# Shaping an antibody against a BP74 N-terminal domain protein

The target is a BP74 N-terminal domain-containing protein from Pseudomonadota, possibly just one domain of it. Its binding site consists mostly of loops, with a mix of charged, polar and hydrophobic side chains.

Target sequence: MTENAYFAFWQASPDGIVNTFFFKLTDPAKIAEARAILADTSLIRRHVHGTIRQSRVAYNPNWSFHIDPESVGFFERQIEVCDANMAHIDSRLDEVGGSFLPRSFWCPWSSAIAAEVTHLVEPETEKLKI

Starting antibody Fv: VH: QVQLVQSGAEVKKPGASVKVSCKASGYTFTEYVINWVRQAPGQGLEWMGWIIPEFDFTDYAQKVQGRVTMTADTSTSTAYMDLRSLRSDDTAVYYCARMDTSRSGSGIDVWGQGTTVTVSS VL: DIVMTQTPLSLSVTPGQPASISCKSSQSLVNYYGKTKLYWYLQKPGQPPQLLIYEASNRFSGVPDRFSGSGSGTDFTLKISRVEAEDVGIYYCMQTLESPYTFGQGTKVEIK

Residues are numbered sequentially along each chain, and the antibody's are marked heavy or light. The site spans the target's loop from Arg77 to Asn85, a second stretch from Ser99 to Cys107, and neighbours including Pro14, His49, Phe75 and His88. All structures and binding effects here are computed predictions, and none has been measured.

## Heavy CDR2 and the target's Arg103

What does a large aromatic do at heavy position 58? Heavy T58W is predicted to bind better than the start. The starting antibody cannot be placed reliably on the target, so the threonine's contacts are unknown. The tryptophan lies against target Arg103, plausibly because a broad ring suits arginine's long chain and flat, charged tip. This becomes the best design so far.

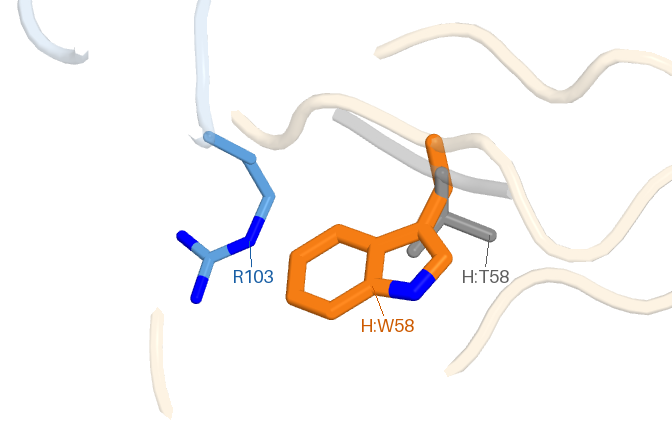
Heavy T58W beside target Arg103, with the old side chain in gray, the new one in orange and the target's residues in blue. Dashes in these pictures mark polar contacts in a single prediction; the text follows the consensus of the predictions, so the two can differ.

## Around the target's Gln78, Pro14 and Pro102

What about tryptophans elsewhere? Heavy S102W with light Y32W ranks worse than the best design so far, and both are dropped. Heavy Ser102 only grazes target Gln78 and Glu80, while its replacement rests on Gln78. Light Trp32 keeps the tyrosine's contacts with target Pro14, Asn85 and His88 and adds Asp83 and Ala84. The extra contact does not explain the loss, and neither substitution can be blamed alone.

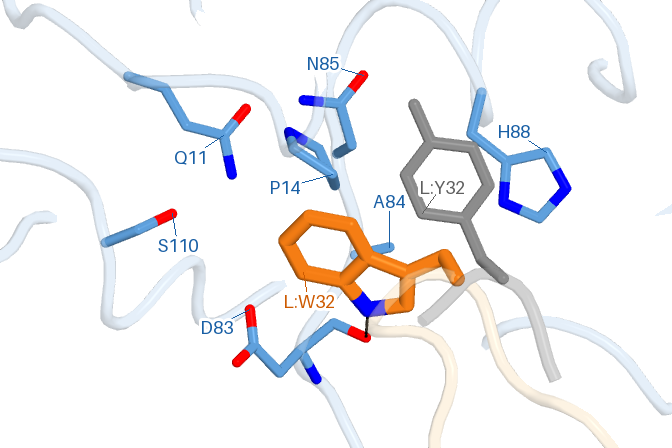
Light Y32W among target Pro14, Asp83, Ala84, Asn85 and His88.

How does an acid fare at heavy position 102? Heavy S102D leaves predicted binding about the same and is not kept. Like serine, aspartate hardly reaches target Gln78 and Glu80. Heavy Thr101 gains a hydrogen bond to target Arg77, with no evident benefit.

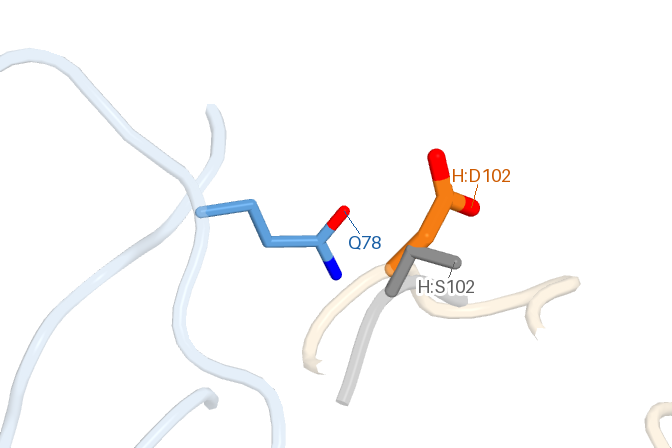
Heavy S102D next to target Gln78.

Do two conservative substitutions matter? For heavy D59E with heavy S102T, the predicted effect is negative, so the pair is set aside. Heavy Glu59 sits against target Pro102 as the aspartate does, and heavy Thr102 brushes target Gln78 but no longer Glu80. These small shifts offer no clear cause.

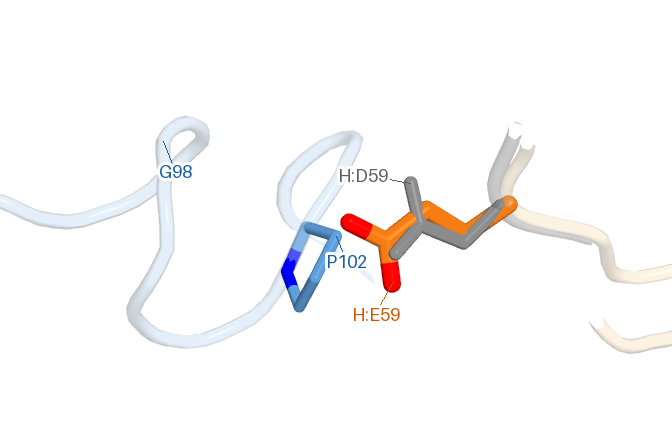
Heavy D59E near target Gly98 and Pro102.

## Along the target's Ser99 to Phe105 stretch

What happens when heavy position 57 loses its ring? Heavy F57L scores about level with the best design so far and is not adopted. The phenylalanine touches target His49, Cys82 and Phe105, whereas leucine touches target Arg103 and Phe105. Heavy Phe55 picks up target Cys82 and Phe105, which may make up for the missing ring.

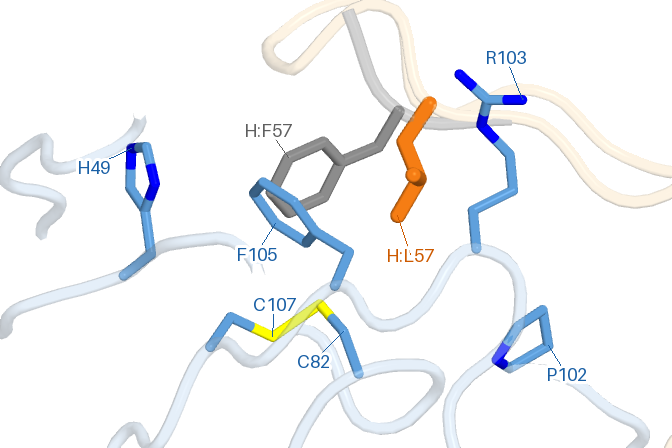
Heavy F57L with target His49, Cys82, Arg103 and Phe105.

Does the charge at light position 98 count? Light E98Q is expected to leave affinity much as it is, and glutamate stays. Glutamine still leans on target Ser99 but gives up a hydrogen bond to it and a salt bridge to target Arg92. A new backbone hydrogen bond from light Ser99 to target Ser99 may compensate.

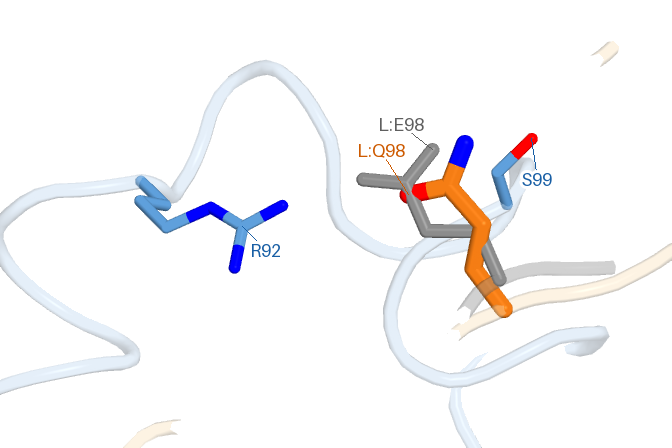
Light E98Q beside target Arg92 and Ser99.

How does an acid compare with the ring at heavy position 58? Heavy W58E is expected to reduce affinity, so tryptophan is retained. Glutamate trades the packing against target Arg103 for a salt bridge and a backbone hydrogen bond to it. Charged groups must shed water to pair up, so covering this arginine may be worth more than matching its charge.

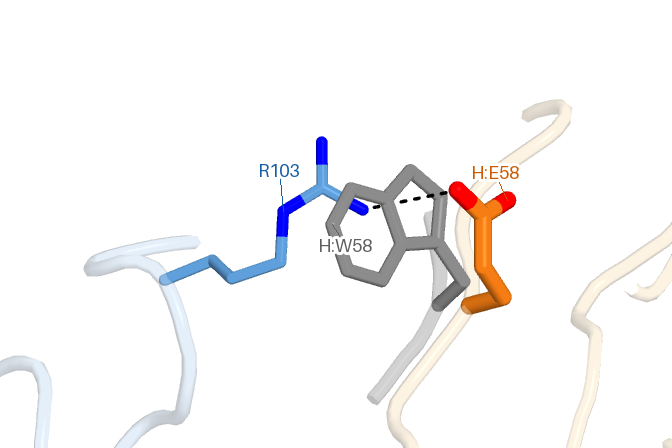
Heavy W58E facing target Arg103.

## The target's loop from Arg77 to Glu80

What if tyrosines replace two acids? Heavy E31Y with heavy D59Y ranks about the same as the best design so far, and neither is carried forward. Heavy Tyr31 keeps the glutamate's contact with target Arg77 and adds packing and a hydrogen bond to Glu76. Heavy position 59 stays against target Pro102. Elsewhere, heavy Phe55 reaches target Cys107, heavy Trp58 forms a backbone hydrogen bond to target Arg103, and heavy Asp100 makes a salt bridge with target Arg77. These additions bring no net predicted gain.

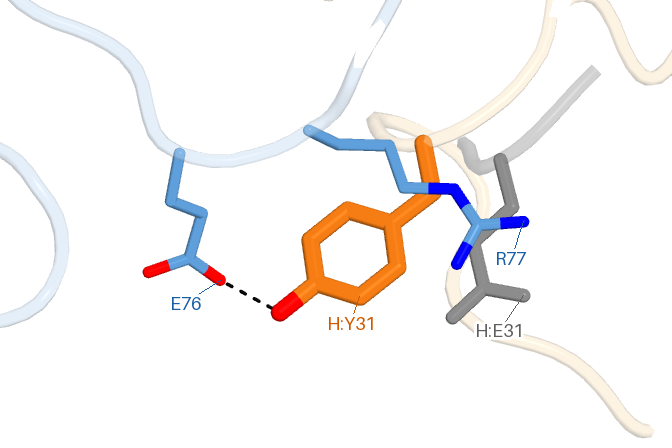
Heavy E31Y alongside target Glu76 and Arg77.

What does histidine do at heavy position 101? The predicted effect of heavy T101H is neutral, and threonine remains. Both residues hydrogen-bond to the backbone of target Gln78, touch Ile79 and pair backbone to backbone with Glu80. Histidine loses the packing against Glu80, but the shared contacts appear sufficient.

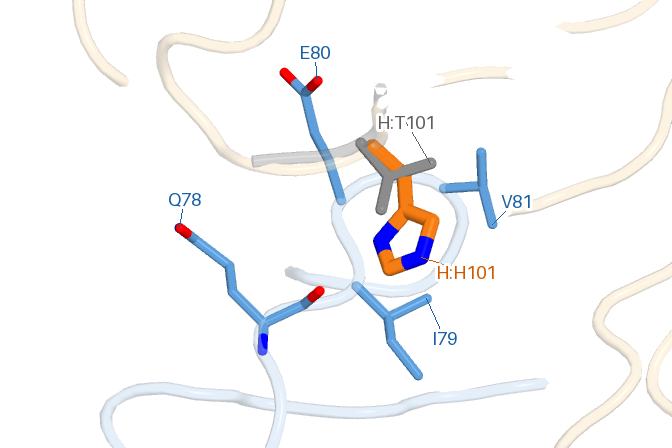
Heavy T101H along target Gln78, Ile79, Glu80 and Val81.

## The patches at the target's Phe105 and Pro14

What comes of a smaller heavy-chain residue and a new light-chain acid? Heavy F57V with light S99D is predicted to bind far better, and both enter the best design so far. Valine keeps target Phe105 but lets go of His49 and Cys82, while heavy Phe55 gains target Cys82 and Phe105. Light Asp99, like the serine, only skims target Ser99 and Pro102. Heavy F57L produces the same Phe55 contacts without a gain, so the contacts leave the improvement unexplained, and neither substitution can take sole credit.

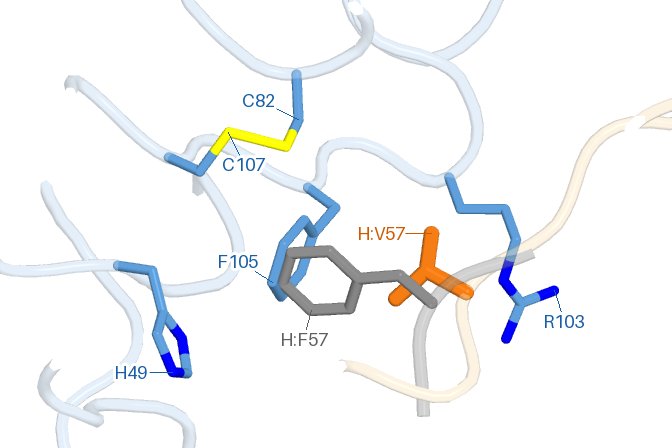
Heavy F57V with target His49, Cys82 and Phe105.

How much does size matter at light position 32? Light Y32S scores below the best design so far and is discarded. Tyrosine nestles against target Pro14, Asn85 and His88, while serine makes only faint contact with Pro14 and His88. It is probably too short to engage this patch.

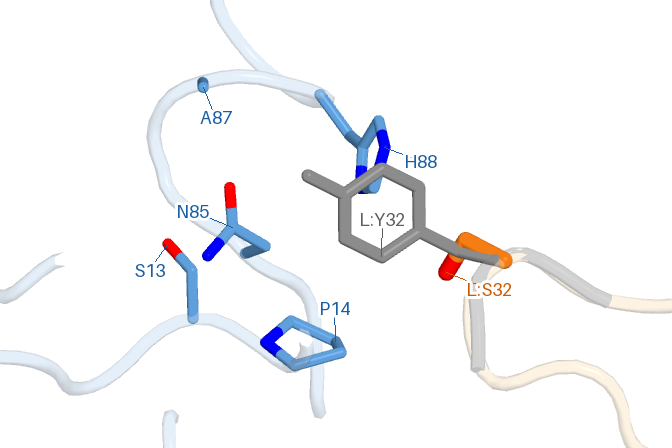
Light Y32S opposite target Pro14, Asn85 and His88.

## Heavy CDR3 and the target's Gln78 to Val81

What does heavy S102T do alone? It is predicted to bind about equally well and is not kept. Threonine settles against target Gln78, where serine just brushes Gln78 and Glu80. This hints that heavy D59E accounts for the earlier pair's loss, although the surrounding design has since changed.

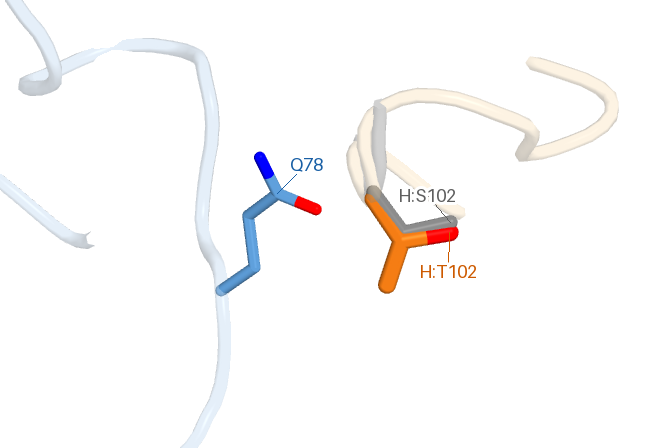
Heavy S102T next to target Gln78.

What follows from shortening heavy Met99? Heavy M99V makes little predicted difference, so methionine stays. Its slight touch on target Val81 disappears, and valine finds no lasting partner. Heavy Thr101 swaps a hydrogen bond to the backbone of target Glu80 for one to that of Gln78, and light Asn31 loses its hydrogen bond to target Glu80.

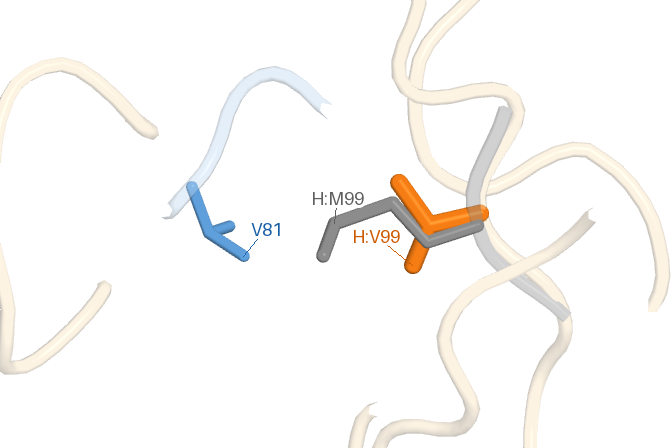
Heavy M99V near target Val81.

How does an acid behave at heavy position 101? Heavy T101D is expected to enhance affinity and joins the best design so far. Aspartate preserves threonine's packing with target Ile79 and Glu80 and its hydrogen bonds to the Glu80 backbone, then adds one to the backbone of Val81. It brings a negative charge close to target Glu80, but heavy Arg103 now lies against that glutamate and forms a salt bridge. Carboxylates are good acceptors for backbone NH groups, and the arginine probably offsets the repulsion.

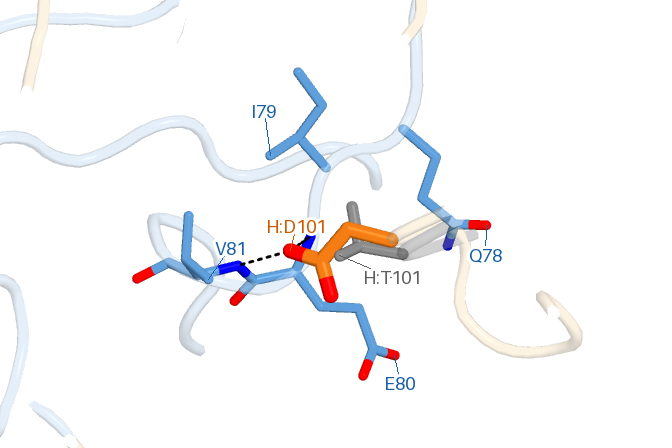
Heavy T101D along target Ile79, Glu80 and Val81.

## Around the target's Phe75, His88 and Glu80

Can a branched side chain stand in for heavy Phe55? Heavy F55I ranks far worse and is rejected. The ring contacts target His49, Phe75, Cys82 and Phe105, but isoleucine reaches only His49 and Phe105. Heavy Trp50 also loses target Pro102. New contacts appear from heavy Glu54 to the backbone of target Glu76, heavy Arg103 to target Trp109, and light Asp99 to target Pro102. They apparently cannot replace a ring spanning this largely hydrophobic patch.

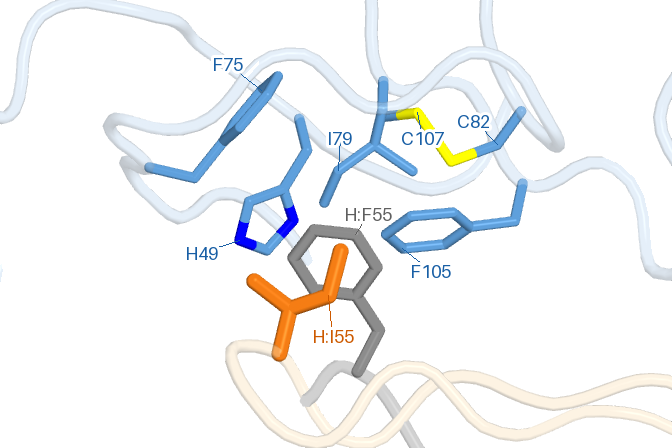
Heavy F55I among target His49, Phe75, Cys82 and Phe105.

What about a charge at light position 32? Light Y32E scores on a par with the best design so far, which keeps its tyrosine. Packing against target Pro14, Asn85 and His88 gives way to a hydrogen bond with His88. Unlike serine, glutamate may reach far enough to replace what it removes.

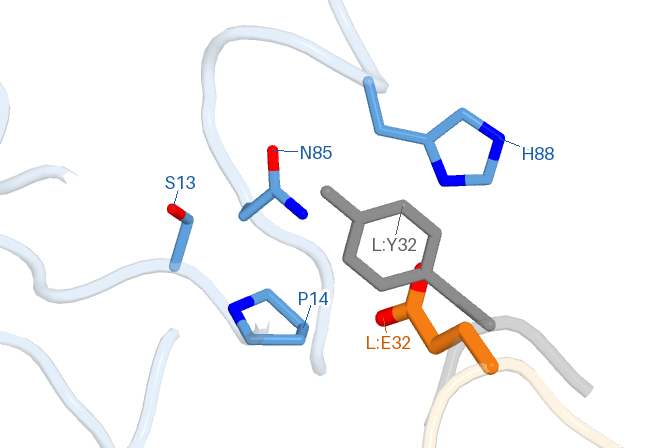
Light Y32E opposite target Pro14, Asn85 and His88.

What does reversing the charge at heavy position 101 do? Heavy D101K is predicted to bind far worse, so aspartate stays. Lysine holds on to target Ile79 and the backbone pairing with Glu80, but loses the Glu80 packing and the other hydrogen bonds to the Glu80 and Val81 backbone. Heavy Arg103 shifts its packing from target Glu80 to Gln78, heavy Ile52 loses target Ile79, and heavy Phe55 loses target Cys82. Lysine's charged tip cannot accept hydrogen bonds, and its length may unsettle its neighbours.

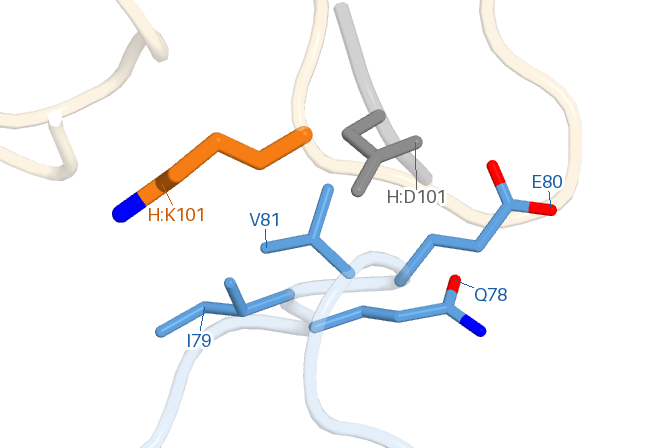
Heavy D101K along target Gln78, Ile79, Glu80 and Val81.

## The whole interface

The best design overall carries heavy F57V, T58W and T101D with light S99D. It is predicted to bind far better than the start, with a confidently modelled interface.

Final sequence: VH: QVQLVQSGAEVKKPGASVKVSCKASGYTFTEYVINWVRQAPGQGLEWMGWIIPEFDVWDYAQKVQGRVTMTADTSTSTAYMDLRSLRSDDTAVYYCARMDDSRSGSGIDVWGQGTTVTVSS VL: DIVMTQTPLSLSVTPGQPASISCKSSQSLVNYYGKTKLYWYLQKPGQPPQLLIYEASNRFSGVPDRFSGSGSGTDFTLKISRVEAEDVGIYYCMQTLEDPYTFGQGTKVEIK

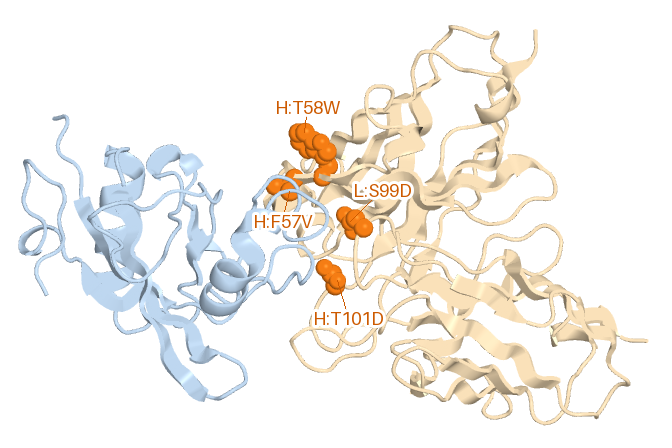
The final complex, with the target in pale blue, the antibody in pale orange and side chains that differ from the start as orange spheres.

In heavy CDR2, the predictions favor aromatic rings: Phe55 across target His49, Phe75, Cys82 and Phe105, and Trp58 against target Arg103. The smaller heavy Val57 is favored together with light Asp99. Heavy Trp50 and Ile52, never varied, add hydrophobic cover around target Val81.

In heavy CDR3, they favor a short acid at position 101 to engage the target's backbone, with heavy Arg103 forming salt bridges to target Glu80 and Asp83. Light Lys37 also pairs with target Glu80, and heavy Glu31 with target Arg77. Light position 32 seems to need a side chain that reaches target His88, as tyrosine and glutamate do.

The predictions weigh most strongly against isoleucine at heavy 55 and lysine at heavy 101. They also disfavor glutamate at heavy 58, serine at light 32, paired tryptophans at heavy 102 and light 32, and heavy D59E combined with S102T. On this target, neither an opposite charge nor extra contact guarantees better predicted binding.